# Mutating an antibody Fv against a phage tail assembly protein

The target was a phage tail assembly protein from Marinomonas: MSKELLKEKEVALSDGRIVKVRKPKLRDIRIHFSEPNLEERQIAIVGTLAQMTVDELDALDYDDFILLKDTAESFLSSTGAVA

The starting Fv, numbered sequentially along each chain: VH: EVKLEESGGGLVQPGGSLKLSCAASGFTFSSYGMSWVRQTPDKRLELVAATYGGSSGTYYPDSVKGRFTISRDRAKNTLYLQMSSLKSEDTAMYYCTRAEGFNRNTFEYWGQGTLVTVSA VL: DIVMTQSQKFMSTSVGDRVTVTCKASQNIYLFLAWYQQKPGQSPKGLIYSADDRFSGVPDRFIGSGSGTDFTLTISNVQSGDLAEYFCQQHYTRPLTFGAGTKLELK

Backbone model:
């Protein structure tokens, strides 16, 4: 039986903030399906998972946004299921 | 167990100053966003100051910007609110709050509050 | 600013009932909605964030729902300890704004 290993990950941003990024549920992604621009949808999903306001998200250094995005994507690349 | 204890409230005249304190325990203080939320006599709630983990990142609404300053002392696990140029509109119960995470904009734990009364 | 409207200031219920508190946002806030409980003479506490996620230690009879502009907090199997005022809050954009509250009273 598989165990759920992580429900969130912490990310240290360049300005010293630590942001918690939660493991996505389908609803966290689906609520953004009405956004047809793929890049805008991805930004909105990251904001949802990091629990950031629009103002906070828009103020991120781009490298910090990429770090949050990569952290969110790391939940999708997990192969931690066990037989 | 998360514990937040406010102090420093009281009666002040318009134009006066107060410094509120919040002693925090039961969690890693530097890992969480902390905020001050006030409740006016008509029960309305308003965020008046927030700080995030790390060396930067404060927020103030326009109603208090320039008059209120949030800070924390990591050695003492204490959050502060320095209030100046107080107005009658600032009369409220002031709550210290901890977010679920560093930059989450929700208020999971609240202290018992400290009353500030600004009276001419 | 996003205006949060709780159209009912007071609601009456009985122990064991199901009651639903509503909250309407003046614009799309997606899932960025939180609920707080304040019992008489006490400080608020967090119940729900992100529309339907319970904070740690919140009983599962508190159920958040909704998205977009229309949100609900449902309390199943109401208990006498649920006599309180309930506030919604959007956490989508600044300034963060609260509803005016709904006071739940027992009949």
């Amino acid at each position: 039986m598989s165990k759920e290993l992580l429900k969130e990950k912490e990310v240290a941003l360049s300005d010293g903030r630590i942001v918690k990024v939660r493991k996505p549920k389908l609803r966290d992604i689906r609520i953004h399906f009405s956004e047809p621009n793929l890049e805008e949808r991805q930004i909105a999903i990251v904001g949802t998972l990091a629990q950031m306001t629009v103002d906070e998200l828009d103020a991120l250094d781009y490298d910090d946004f990429i770090l949050l995005k990569d952290t969110a994507e790391s939940f999708l690349s997990s192969t931690g299921a066990v037989a | 167990e998360v514990k937040l204890e406010e102090s420093g409230g009281g009666l002040v005249q318009p134009g006066g100053s107060l410094k509120l304190s919040c002693a925090a325990s039961g969690f890693t203080f530097s890992s969480y966003g902390m905020s001050w939320v006030r409740q006016t006599p008509d029960k309305r709630l308003e965020l008046v100051a927030a700080t995030y983990g790390g060396s930067s990142g404060t927020y103030y609404p326009d109603s208090v910007k320039g008059r209120f300053t949030i800070s924390r002392d990591r050695a003492k696990n204490t959050l502060y609110l320095q209030m100046s140029s107080l107005k009658s509109e600032d009369t409220a119960m002031y709550y210290c709050t901890r977010a679920e995470g560093f930059n989450r904009n929700t208020f999971e734990y609240w202290g018992q509050g400290t009353l500030v009364t600004v009276s001419a | 600013d996003i205006v949060m409207t709780q159209s009912q200031k007071f609601m009456s219920t009985s122990v064991g009932d199901r009651v639903t508190v509503t909250c309407k946002a003046s614009q799309n806030i997606y899932l960025f909605l939180a609920w707080y409980q304040q019992k008489p003479g006490q400080s608020p506490k967090g119940l729900i964030y992100s529309a339907d996620d319970r904070f740690s230690g919140v009983p599962d009879r508190f159920i958040g729902s909704g998205s977009g502009t229309d949100f609900t907090l449902t309390i199943s199997n109401v208990q006498s300890g649920d006599l309180a005022e309930y506030f919604c809050q959007q956490h989508y954009t600044r300034p963060l704004t609260f509803g005016a509250g709904t006071k739940l009273e027992l009949k």

All structures and outcomes here were computed rather than measured, and real binding may differ.

## Round 1

With heavy Y32R, G53L and N105Y plus light Y30S, predicted engagement of the target waned sharply. Heavy Asn105 had rested on target Thr53 and hydrogen-bonded to target Glu56, while light Tyr30 had covered target Ile31 and His32. The other positions had contributed little contact. Crowding the first site or stripping the ring from the second may have hurt, but the variant had no reliable pose to inspect.

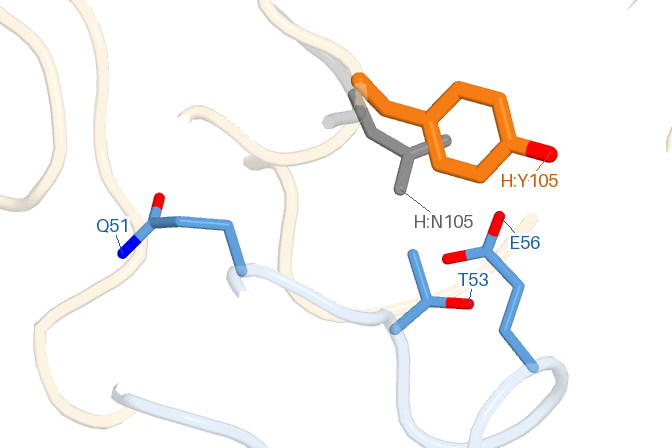
Heavy N105Y is overlaid on the earlier pose near target Gln51, Thr53 and Glu56, with the old side chain gray, the new orange and target residues blue. In every panel, a dashed line is a polar contact in that particular model; only those that persist from model to model count as bonds in the text.

## Round 2

My read on heavy G53L with N103I was a large loss in predicted affinity. Heavy Gly53 had grazed target Arg17, and heavy Asn103 had leaned on target Val19. Isoleucine would ordinarily suit a valine neighbor, and with the variant's placement uncertain, the contacts left the loss unexplained.

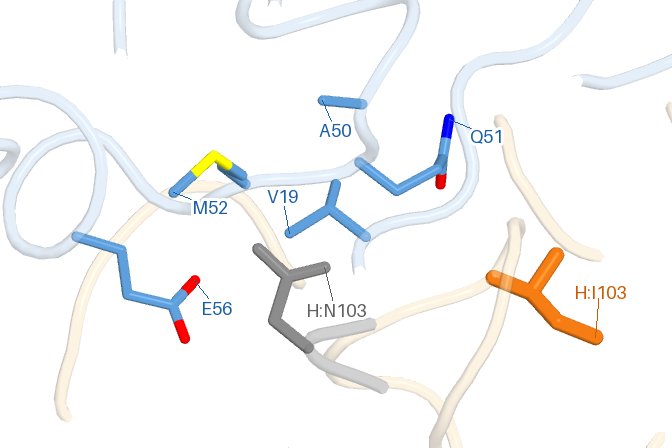
Heavy N103I is overlaid on the earlier pose near target Val19, Gln51 and Met52.

## Round 3

Heavy N103W with light F32H was predicted to be strongly unfavorable for binding. The original residues had lain against target Val19 and Thr48, respectively, and no dependable arrangement emerged afterward. Tryptophan may have been too bulky, though neither mutation was tested alone.

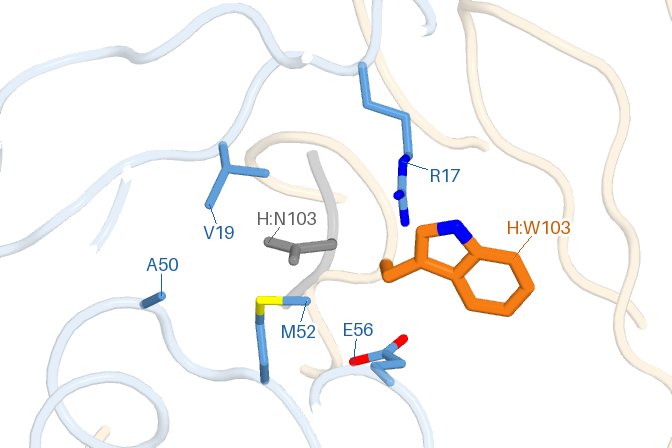
Heavy N103W is shown with target Arg17, Val19 and Met52.

## Round 4

Modelled engagement weakened with heavy F102Q and R104P plus light D52S and R94W. Heavy Phe102 had contacted target Arg17 and Ile18, and heavy Arg104 had met target Gln51. Light Asp52 and Arg94 had formed salt bridges with target Arg27 and Glu56, respectively. The new geometry was unresolved, but neutral replacements could not preserve those charge pairs.

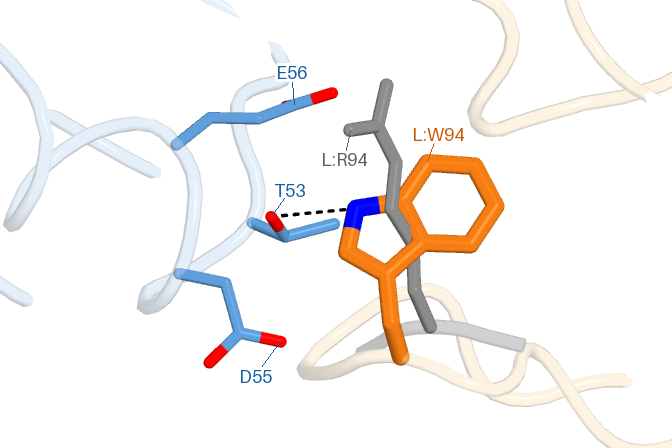
Light R94W appears beside target Thr53, Asp55 and Glu56.

## Round 5

I read light L31F with Y49F as a steep drop in expected affinity. Light Leu31 had nestled against target Arg27 and Ile31, while light Tyr49, in the framework, had brushed target Gln51. A rigid ring might have fitted the helical surface less well than leucine, although no trustworthy pose was available to check this.

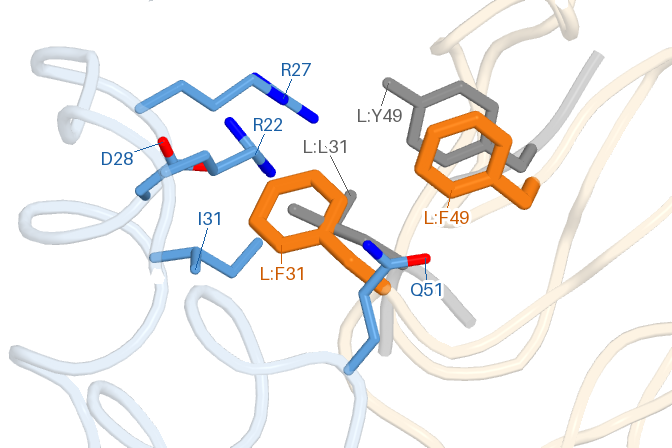
Light L31F and Y49F are shown with target Arg27, Ile31 and Gln51.

## Round 6

For heavy Y32Q and Y52N plus light Y92A and R94Q, the binding prediction was highly unfavorable. Heavy Tyr52 had touched target Arg17 and hydrogen-bonded to target Glu56, the salt-bridge partner of light Arg94. Light Tyr92 had held target Val54 through packing and a backbone hydrogen bond. The variant could not be placed reliably, perhaps because aromatic surface and charge were removed together.

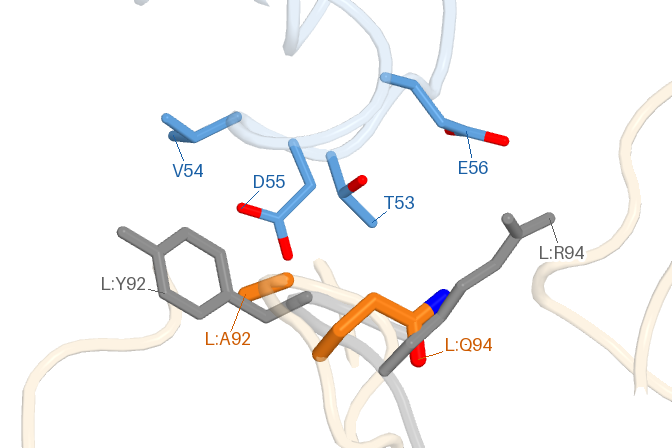
Light R94Q and Y92A appear with target Val54, Asp55 and Glu56.

## Round 7

Predicted engagement by the heavy G54K and N105Y variant waned. Heavy Gly54 had only skimmed target Gly16, whereas heavy Asn105 had bonded to target Glu56. No clear pose followed, and losing either glycine's flexibility or the compact hydrogen-bond donor could have mattered. The starting design remained the template.

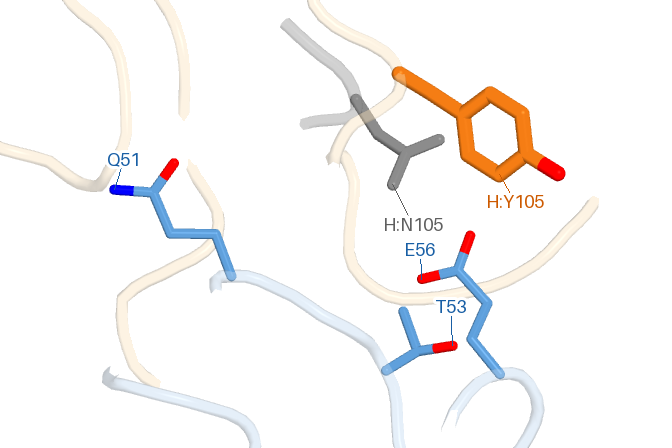
Heavy N105Y is drawn with target Gln51, Thr53 and Glu56.

## Round 8

My read on light F32H with D52E was a large gain in predicted affinity, and this variant became the template. Light Phe32 had pressed on target Thr48, while histidine sat lightly against target Gly47, Thr48 and Met52. Light Glu52 kept the salt bridge to target Arg27 and also reached target Lys25, plausibly because glutamate is longer than aspartate.

Elsewhere, light Asp53 released target Lys25, light Ser50 lost its bond to target Arg27, and heavy Tyr52 gained one to target Arg17. Neither mutation could take sole credit, and F32H had also been part of the loss in round 3.

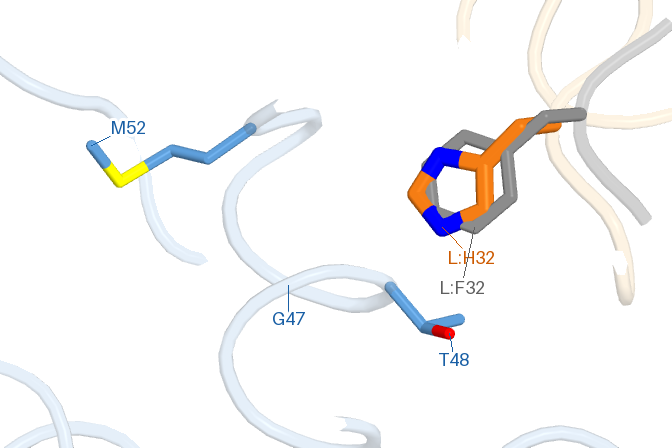
Light F32H is shown with target Gly47, Thr48 and Met52.

## Round 9

Heavy N105Y with light Y49R was computed to be very unfavorable for binding, with no settled pose. Heavy Asn105 had hydrogen-bonded to target Glu56 and the backbone of target Gln51, a residue that light Tyr49 also contacted. Every variant containing N105Y had fared worse, suggesting a preference for the small amide, though other mutations always accompanied it.

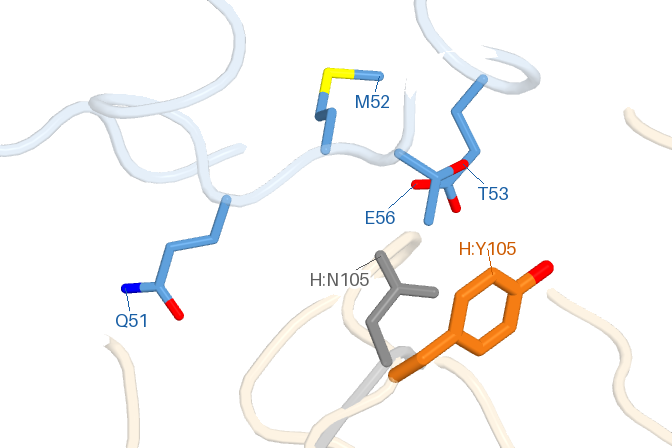
Heavy N105Y appears with target Gln51, Met52, Thr53 and Glu56.

## Round 10

With heavy F102Q and light H91F, predicted engagement persisted essentially unchanged, so the template stayed. Heavy Gln102 lay against target Ile18, as phenylalanine had. Light residue 91 exchanged a glancing contact with target Thr53 for packing against target Gln51. A ring at heavy 102 thus seemed dispensable, unless the two mutations offset each other.

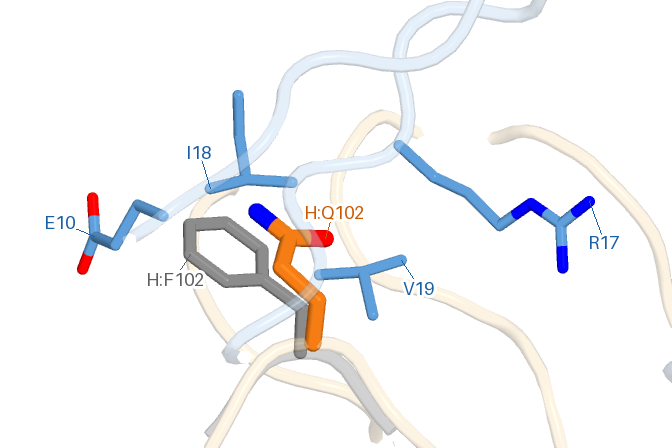
Heavy F102Q is drawn with target Glu10, Arg17, Ile18 and Val19.

## Round 11

I read heavy F102Y with light T93S as a gain in expected affinity, and both were carried forward. Heavy Tyr102 retained target Ile18 and extended to target Glu10 and Lys20. A hydroxyl-tipped ring plausibly suited these strands, which mixed nonpolar and charged side chains. Light Ser93 gave up threonine's hydrogen bond to target Asp55 and kept only faint contacts. The contacts pointed toward the tyrosine, but its effect was not isolated.

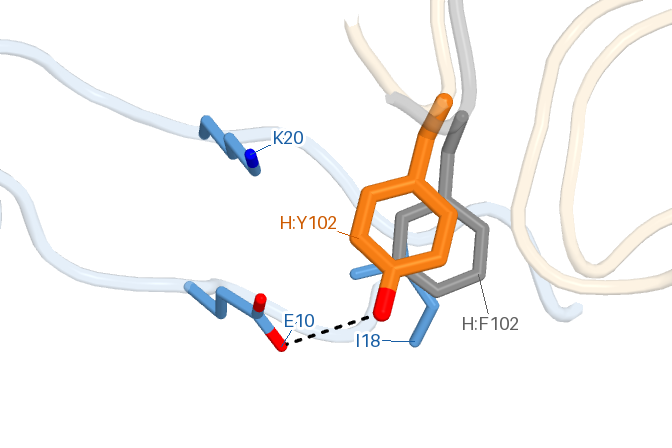
Heavy F102Y is shown with target Glu10, Ile18 and Lys20.

## Round 12

Heavy Y52K with E100N was markedly unfavorable for modelled binding. Heavy Tyr52 had hydrogen-bonded to target Arg17 and Glu56. Lysine lost those bonds and put a positive charge beside that arginine. Heavy Asn100 also lost glutamate's hydrogen bond to target Gln51. Repulsion and the missing bonds probably both contributed.

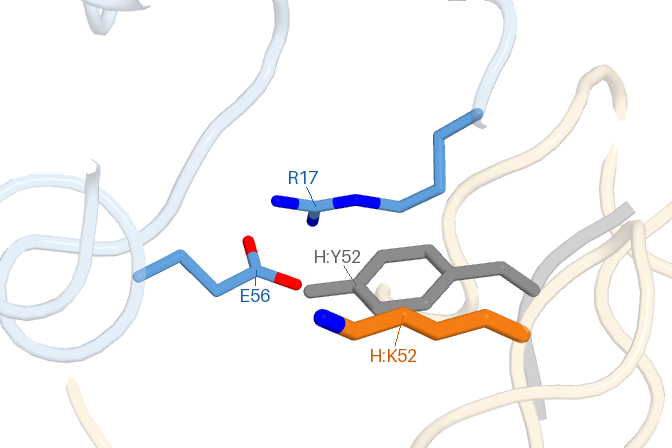
Heavy Y52K appears with target Arg17 and Glu56.

## Round 13

Computed engagement fell steeply with light Y30H and E52R. Light Tyr30 had covered target Ile31 and His32, and light Glu52 had paired with target Arg27. The variant's position was uncertain, but reversing that charge likely turned attraction into repulsion, and the smaller ring may have weakened packing.

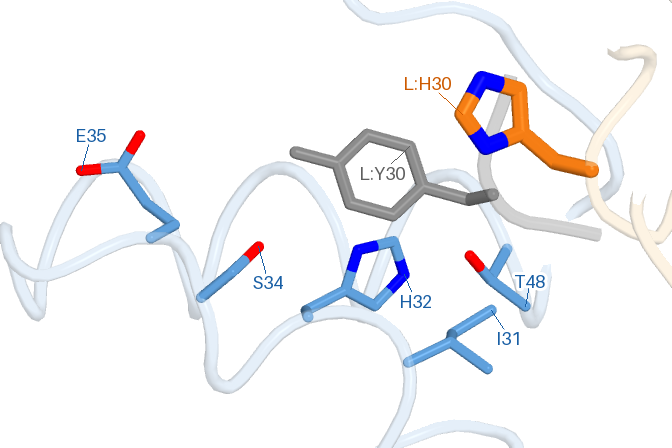
Light Y30H is drawn with target Ile31, His32, Ser34 and Glu35.

## Round 14

My read on heavy G53D, S55G and G57E plus light S50Q was a gain in predicted affinity, making this the new template. Where light Ser50 had scarcely reached the target, glutamine hydrogen-bonded to the backbone of target Thr48 and rested on target Gln51.

None of the new heavy residues made steady contact. However, heavy Tyr52 lost its hydrogen bonds, heavy Asn103 settled against target Gln51, and heavy Arg104 met target Arg17 despite their like charges. The gain could have come from glutamine's reach, this rearrangement, or both.

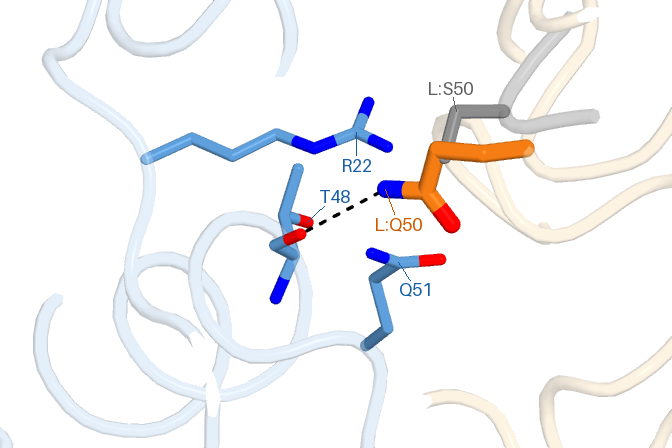
Light S50Q is shown with target Arg22, Thr48 and Gln51.

## Round 15

Light Y30M with R94T was predicted to be strongly unfavorable for binding. Light Met30 kept target His32 and Ala44 but lost tyrosine's contact with target Ile31. Light Thr94 preserved the backbone hydrogen bond to target Asp55 and added another, while heavy Tyr52 regained its bonds. Extra hydrogen bonding apparently did not compensate for losing the ring, the positive charge, or both.

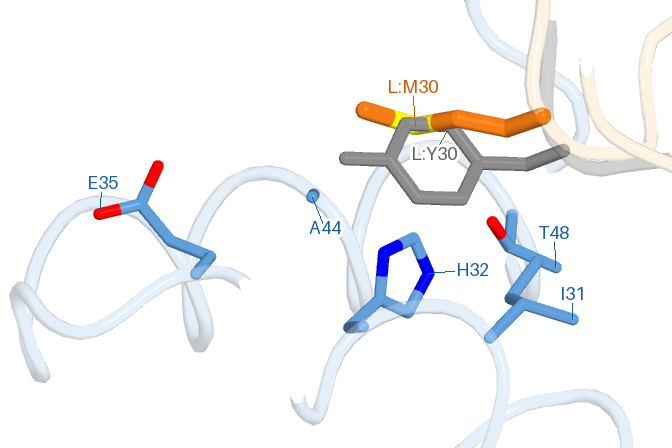
Light Y30M appears with target Ile31, His32 and Ala44.

## Round 16

Expected engagement waned greatly with heavy R104G and light S93D. Heavy Arg104 had touched target Arg17 and formed a salt bridge with target Glu56, whereas glycine made no lasting contact. Light Asp93 replaced a neutral serine with a negative charge near target Asp55, and light Arg94 lost its backbone bond there. Both mutations plausibly made the binder a poorer match for this acidic patch.

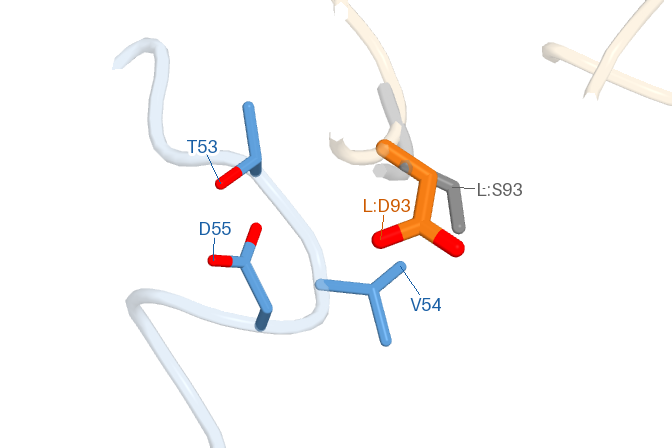
Light S93D is drawn with target Thr53, Val54 and Asp55.

## The final design and what the target wanted

The best design came from round 14 and was predicted to bind far better than the start. It carried heavy G53D, S55G, G57E and F102Y, with light F32H, S50Q, D52E and T93S.

Its sequence was: VH: EVKLEESGGGLVQPGGSLKLSCAASGFTFSSYGMSWVRQTPDKRLELVAATYDGGSETYYPDSVKGRFTISRDRAKNTLYLQMSSLKSEDTAMYYCTRAEGYNRNTFEYWGQGTLVTVSA VL: DIVMTQSQKFMSTSVGDRVTVTCKASQNIYLHLAWYQQKPGQSPKGLIYQAEDRFSGVPDRFIGSGSGTDFTLTISNVQSGDLAEYFCQQHYSRPLTFGAGTKLELK

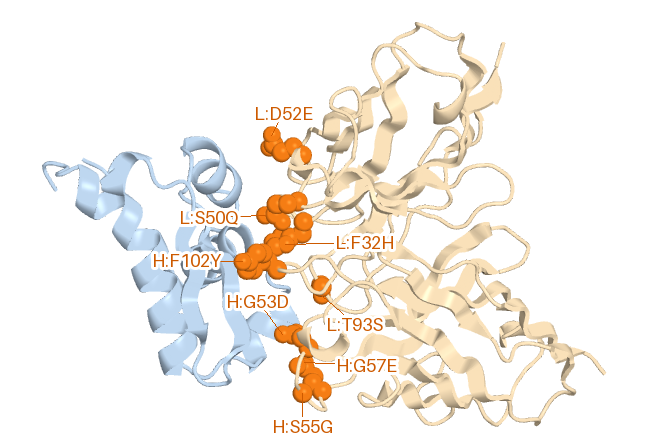
The whole final complex shows the target in pale blue and the binder in pale orange, with side chains that differ from the start as orange spheres.

The predictions favored matching the target's local charges. Acidic light Glu52 and Asp53 paired with target Arg27 and Arg22, while basic light Arg94 and heavy Arg104 faced target Asp55 and Glu56.

They also favored aromatic and aliphatic packing, with light Tyr30 and Leu31 on target Ile31, light Tyr92 on target Val54, and heavy Tyr102 across target Glu10 and Lys20. Amides supplied hydrogen bonds: heavy Asn103 to target Gln51, heavy Asn105 to target Glu56, and light Gln50 to the backbone of target Thr48.

The predictions argued against positive charge at position 52 of either chain, negative charge at light 93, bulky replacements at heavy 103 or 105, and giving up light Tyr30, light Arg94 or heavy Arg104. Because mutations always came in groups, each of these preferences remained an inference.